# Redesigning a minibinder for methylmalonyl-CoA mutase

Target, from methylmalonyl-CoA mutase: MEKRIRVLVAKPGLDGHDRGAKVVARALRDAGFEVIYTGLRQTPEQIVEAALQEDVNVVALSLLSGAHNHLFPRIVAMCKEKGMSDVLIVGGGVIPDADIAGLKAAGVSAVFTPGTPTGSIVEFIKTNVK

Starting binder: DEIENIYFKMKKYELLIHKRADFLIDIARKKYGVSEKETIMGLDILLAAPTPKEHRKFFNALPEAFRKFVRDLFKKNLLFNQ

The two are predicted to dock like this:
């Protein structure tokens, strides 16, 4: 049987904005991925542990609080520390274009800004997992 | 020092901060004049700090009203008020 790509959709920190994350999670499910949505207000440790326990291929981080330059690199570093170097980490939300290069240098594989079609996110995952 | 102590206390109580997030946001707005967005971003930034050195750097870059809120968070036991 063909193994489905497993995606953890997560909202790190105290950000209470979940509409975009739910829309992305729905679009990923509709595309045939196995999607685990953590819900709101997960610590970086909770997210990394869930990703490890669920054996995910992708961690999709959604953040609108402006703390992306601090939270996303922290999560990437914690995944690396746990030996999860094969997990694709992507970020999204209200992220200025000027911040994208720094996030990629920290190990975020792609950053999707507002207005990015969900189909583009789906295609990126299909192309870059394994 | 006080900022370093805040770092260790924030790490110690990170889960409780998440659990009481709405309560803390309300206090910051009503008593300190700090917006919801500023409170969420500021707490997220401070909680993401990997070391006391980075925490001090992040803390000193945040707005004065937010810094006062965070100092009082532990000085006045706001996290544990019912």
């Amino acid at each position: 049987m063909e193994k489905r790509i497993r995606v953890l959709v997560a909202k790190p920190g105290l950000d209470g904005h979940d509409r975009g994350a739910k829309v992305v999670a729905r679009a990923l499910r509709d595309a045939g991925f196995e999607v685990i949505y953590t819900g709101l207000r997960q610590t970086p440790e909770q997210i990394v542990e869930a990703a490890l326990q669920e054996d995910v291929n992708v961690v999709a981080l959604s953040l609108l609080s402006g703390a992306h330059n601090h939270l996303f690199p922290r999560i990437v570093a914690m995944c690396k520390e746990k030996g999860m170097s094969d997990v694709l980490i992507v970020g999204g939300g209200v992220i200025p274009d000027a911040d994208i290069a720094g996030l990629k240098a920290a190990g975020v594989s792609a950053v999707f800004t507002p207005g990015t079609p969900t189909g583009s996110i789906v295609e990126f995952i299909k192309t870059n997992v394994k | 020092d006080e900022i370093e102590n805040i770092y260790f206390k924030m790490k110690k109580y990170e889960l409780l901060i998440h659990k009481r997030a709405d309560f803390l946001i309300d206090i910051a707005r009503k008593k300190y004049g700090v917006s919801e967005k500023e409170t969420i971003m500021g707490l997220d930034i401070l909680l993401a700090a990997p070391t006391p050195k980075e925490h001090r750097k992040f803390f000193n870059a945040l707005p004065e009203a937010f810094r006062k809120f965070v100092r009082d968070l532990f000085k006045k036991n706001l996290l544990f008020n019912q």

All structures and effects on binding described here come from a prediction model and its scoring of the interface, not from measurement.

## Around target R41 and T43

Round 1 makes the swaps A21P/D22L in binder helix 1 and A48R in helix 2, giving a far poorer predicted binder. Originally, binder A21 touches target R41, binder D22 forms a salt bridge with it, and binder A48 sits against target H70 and L71. The variant cannot be placed reliably. Proline in a helix, a lost charge pair and a bulky arginine are all possible causes. The starting design remains the baseline.

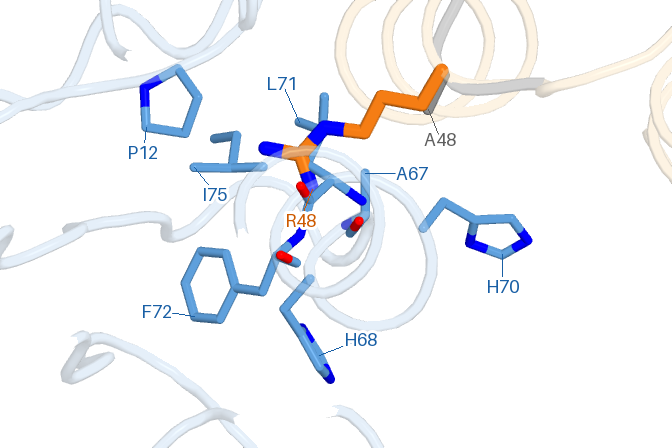
A48R laid onto the earlier design's pose near target H70 and L71, with the old side chain gray, the new one orange and target residues blue. Each close-up shows one of several predicted models, with close polar atoms joined by dashes; the text follows the consensus of the predictions, so the two can differ.

Round 2, E14Q in helix 1, is expected to enhance affinity and becomes the baseline. Both side chains rest on target T43, while contact with target L14 shifts from binder D44 to A21. Glutamine keeps the shape but drops the negative charge, which may be more comfortable near target E45.

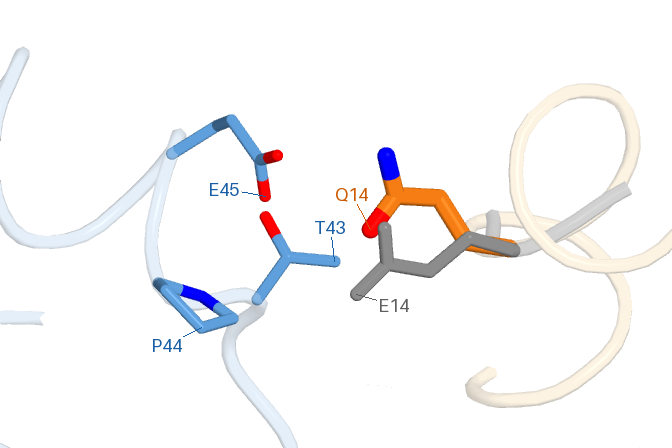
E14Q beside target T43, P44 and E45.

At the same position, round 3 tries Q14F, which is far inferior by the score. Glutamine's contact with target T43 gives way to an uncertain pose. A rigid, nonpolar ring probably fits this polar spot badly.

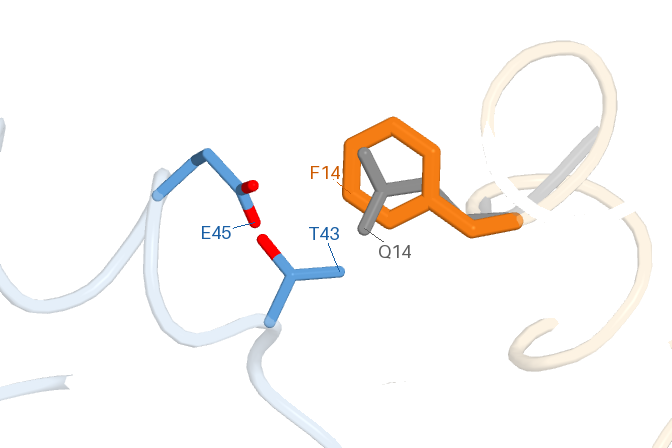
Q14F with target T43 and E45.

## The faces of binder helices 1 and 2

In round 4, I45T in helix 2 is expected to reduce affinity sharply. The isoleucine lies against target H70, whereas the threonine variant finds no dependable pose. Threonine is also branched, but smaller and polar, so the site appears to need the fuller hydrocarbon surface.

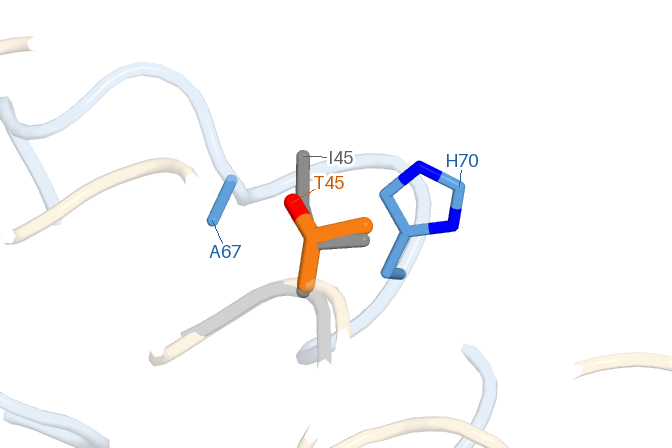
I45T beside target A67 and H70.

Round 5 brings D22Q in helix 1 and a poorer predicted binder. The salt bridge with target R41 dwindles to a glancing touch. Binder H18 trades its packing on R41 for a hydrogen bond to that residue's backbone, and binder A21 and P50 lose target L14 and R74, respectively. A neutral amide seems an inadequate substitute for the charge pair.

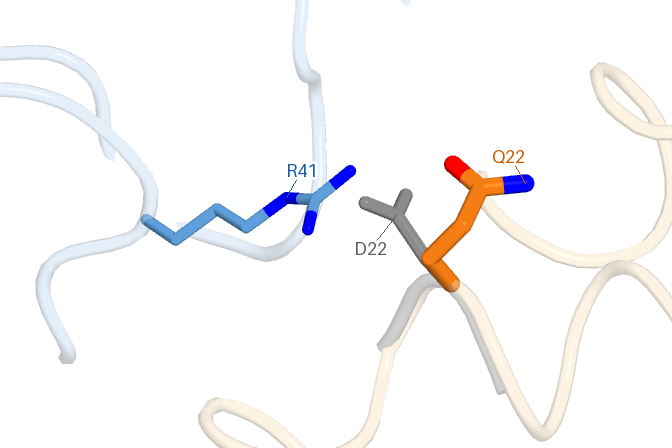
D22Q with target R41.

D44S, in helix 2, is inferior by the score in round 6. The aspartate hydrogen-bonds to target S65 and the backbone of target L14, and nestles against target G13, A67 and L71. With serine, the pose is unresolved. Its short hydroxyl presumably cannot span both hydrogen-bonding partners as the carboxylate does.

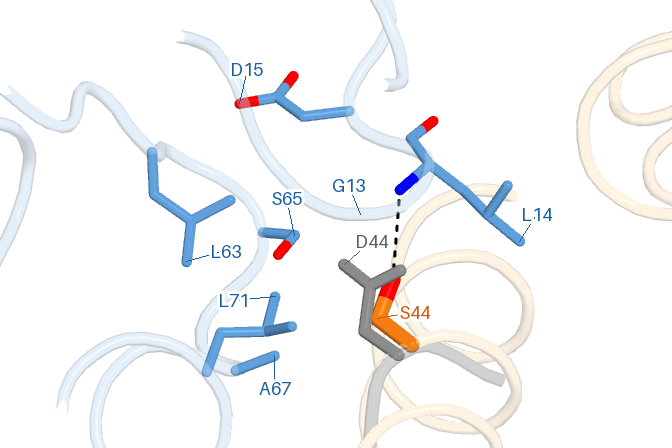
D44S among target G13, L14, S65, A67 and L71.

Round 7 combines L15K/H18Y in helix 1 with F58L in helix 3 and leaves predicted affinity about the same, so the baseline stays. Lysine gives up leucine's contact with target Q46. Tyrosine covers target G13, L14 and R41 to T43, much as histidine does, and adds a hydrogen bond to the G13 backbone. Binder L58 still meets target H70, while binder A21 and P50 lose target L14 and R74. Gains and losses may be cancelling.

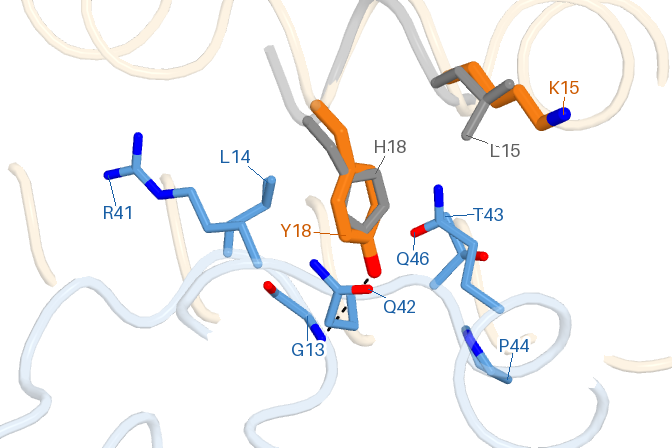
H18Y and L15K near target G13, L14, R41, T43 and Q46.

Round 8, D22E in helix 1 with D44E/A48Y in helix 2, is expected to reduce affinity. With no trustworthy pose, the salt bridge to target R41, the hydrogen bonds to target L14 and S65, and the packing on target H70 and L71 are all in doubt. Both acids keep their charge, so extra length or the tyrosine's bulk may be responsible.

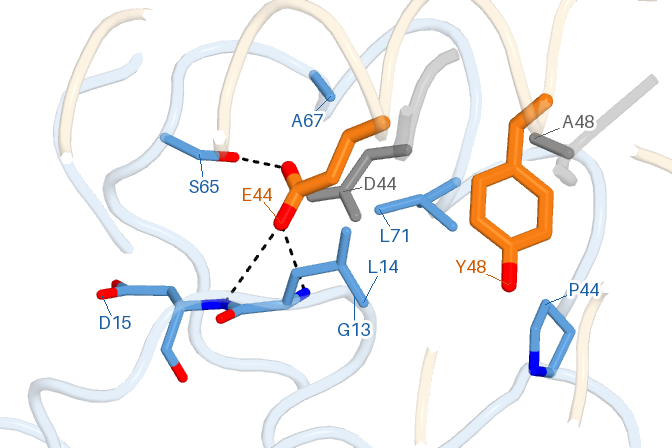
D44E and A48Y near target L14, P44, S65 and L71.

## Around target H70, L71 and R74

Round 9 changes the helix 2 alanine alone, and A48I is a poorer predicted binder. Alanine fits against target H70 and L71, but the isoleucine variant has no clear placement. Since both are nonpolar, a shortage of room is the likely explanation.

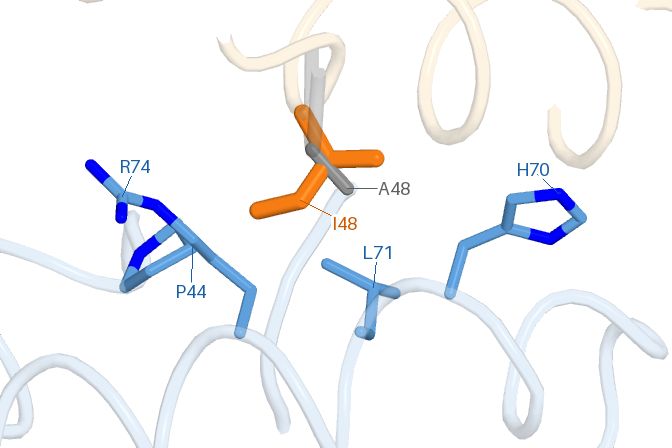
A48I with target P44, H70, L71 and R74.

For round 10, the helix 2 swap is I45L, which is inferior by the score. Leucine keeps target H70 and also reaches target A67, yet binder M41 loses target G66 and binder P50 loses target R74. Moving the branch point may nudge the helix out of place. Together with the threonine result, this suggests that shape matters as well as hydrophobicity.

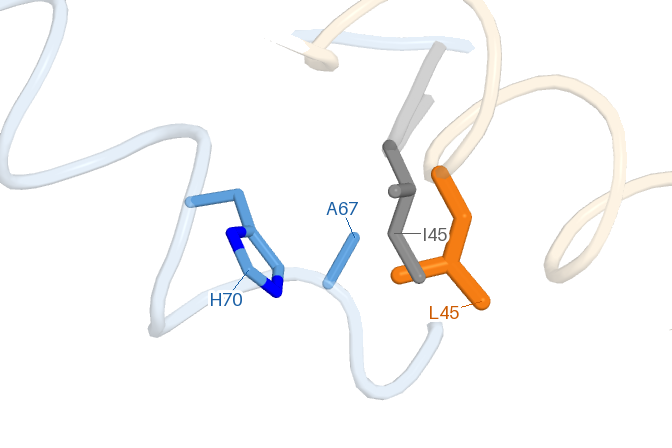
I45L beside target A67 and H70.

Round 11 tests P50G, in the loop after helix 2, and is level with the baseline by the score. Proline leans on target R74, which glycine only grazes, so this contact seems to contribute little. The proline is kept.

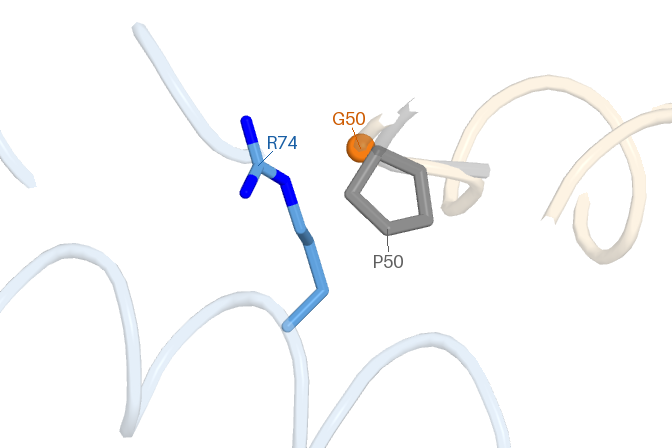
P50G with target R74.

Round 12 joins K11L/A21I in helix 1 with D44S in helix 2, and a large drop in affinity is expected. In the baseline, binder K11 lies near the like-charged target R74, binder A21 touches target L14 and R41, and binder D44 makes its hydrogen bonds. No convincing pose emerges for the variant. D44S alone costs less, so one or both helix 1 swaps probably add to the harm.

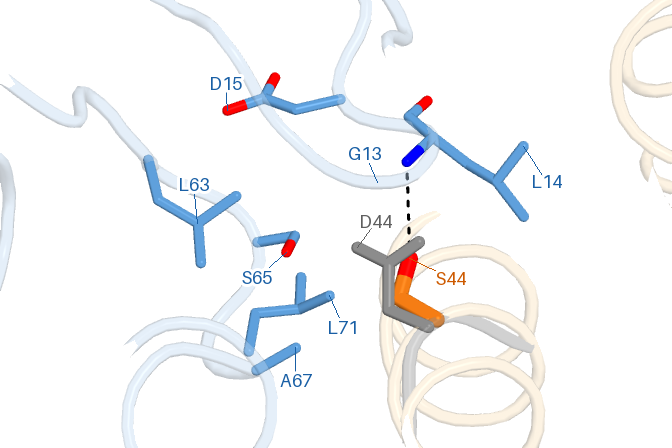
D44S near target G13, L14, D15 and S65.

With A48Q in helix 2, round 13 yields a poorer predicted binder. Glutamine keeps target L71 but exchanges target H70 for P44. Binder D44 picks up packing on target L14 while losing its hydrogen bond to target S65. Binder A21 leaves target L14, and binder K11 moves away from target R74. As with isoleucine, the larger side chain seems to disturb the seating of helix 2.

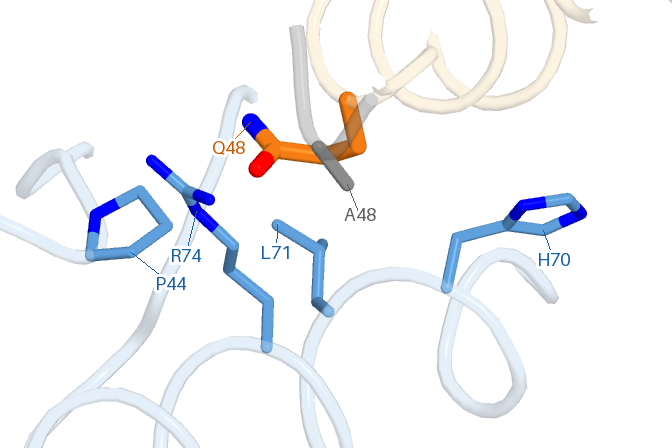
A48Q among target P44, H70, L71 and R74.

Round 14 makes E36Q in helix 2, T51S in the following loop and F58Y in helix 3. The variant is superior by the score, and all three swaps enter the baseline. Binder positions 36 and 51 have no lasting target contact before or after, and tyrosine lies on target H70 as phenylalanine does. Binder K11 is no longer close to target R74, which may ease repulsion, but the contacts do not reveal which swap helps.

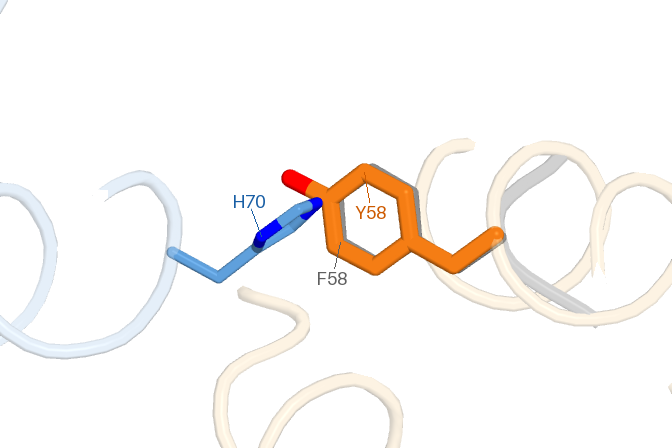
F58Y beside target H70.

## The target's loops and neighboring helices

Round 15 introduces H18L in helix 1, giving a far better predicted binder and a new baseline. Leucine touches the same target residues as histidine: G13, L14, R41, Q42 and T43. Binder K11 also gains a salt bridge with target E45. A compact nonpolar side chain may fit these loops more snugly without burying polar ring atoms, though the new charge pair could contribute too.

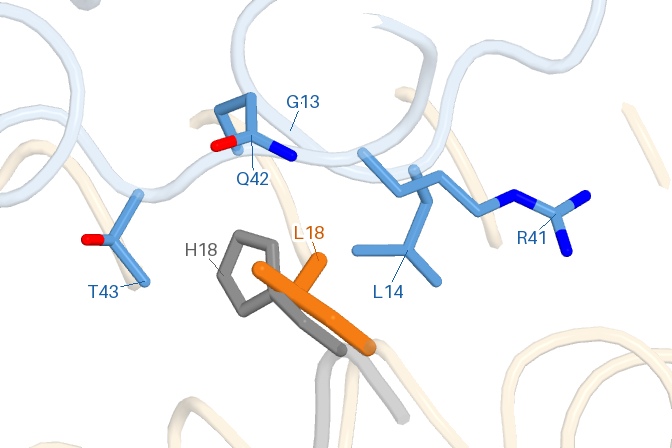
H18L against target G13, L14, R41, Q42 and T43.

In round 16, K11N/Q14W in helix 1 with A48D in helix 2 is far inferior by the score, and its pose is uncertain. In the baseline, target E45 pairs with binder K11 and takes a hydrogen bond from binder Q14, which also rests on target T43. The swaps remove both partners of E45 and put a charge where alanine meets target H70 and L71. Any of these could matter.

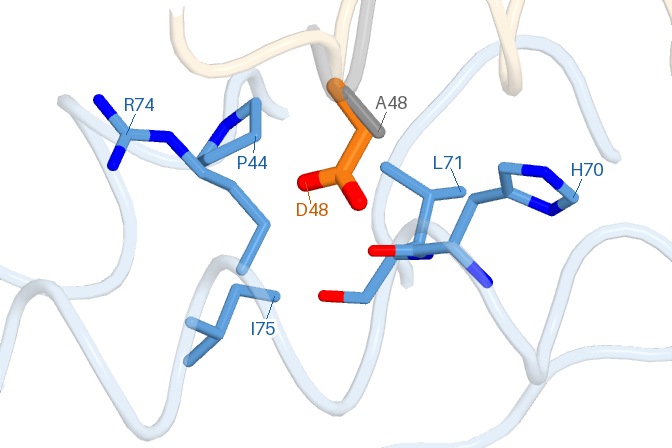
A48D laid onto the earlier design's pose near target H70, L71 and R74.

Round 17, D22N in helix 1 with I45S/A48E in helix 2, is expected to reduce affinity greatly. Asparagine replaces the salt bridge to target R41 with a hydrogen bond, and serine keeps target H70 but loses A67. Glutamate exchanges target H70 for P44, keeps L71 and forms a salt bridge with R74, while binder D44 gains packing on target L14. However, binder K11 and Q14 lose their bonds to target E45, and binder L15 leaves target Q46. The new charge pair apparently cannot offset these losses.

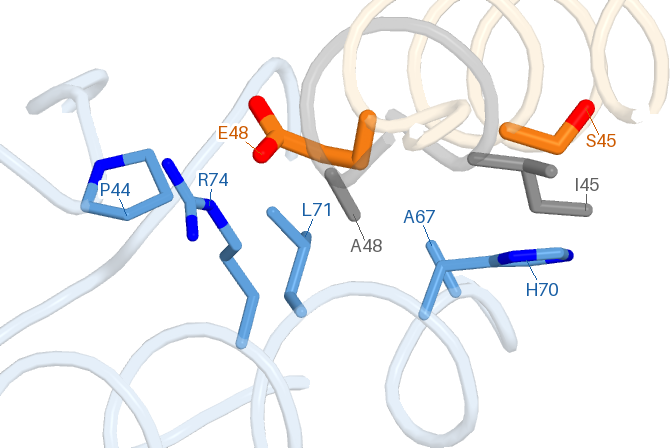
A48E and I45S with target P44, A67, H70, L71 and R74.

## What this target wants

The best design is the round 15 baseline. It carries E14Q/H18L/E36Q/T51S/F58Y, has a confidently modelled interface and is a far better predicted binder than the start.

Final binder: DEIENIYFKMKKYQLLILKRADFLIDIARKKYGVSQKETIMGLDILLAAPSPKEHRKYFNALPEAFRKFVRDLFKKNLLFNQ

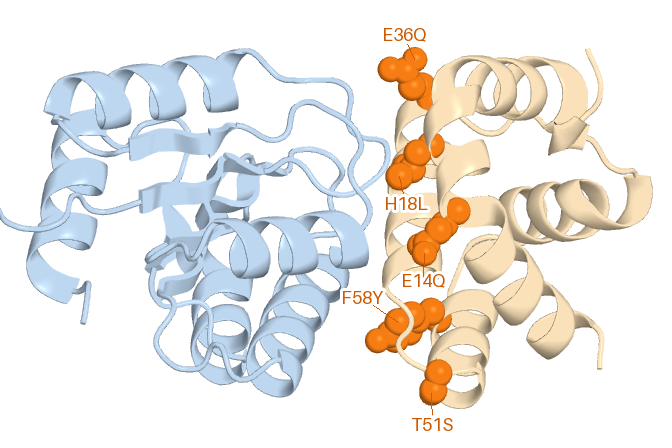
The final complex, with the target pale blue, the binder pale orange and side chains that differ from the start as orange spheres.

On binder helix 1, the predictions favor leucine at 18 against the target's G13–L14 and R41–T43 loops, and aspartate at 22 to pair with target R41. Near target E45, they favor neutral, polar glutamine at binder position 14, with binder K11 supplying a complementary charge.

On helix 2, they favor aspartate at 44 for hydrogen bonds to target S65 and the L14 backbone, isoleucine at 45 against target A67 and H70, and a small alanine at 48 against target H70 and L71. Binder I40, M41 and L43 add nonpolar packing but are untested. Binder position 50 appears tolerant, and tyrosine at 58 is supported only in combination.

The predictions argue against an aromatic ring at binder position 14, loss of the acid at 22 or 44, a smaller polar or differently branched residue at 45, and anything larger than alanine at 48.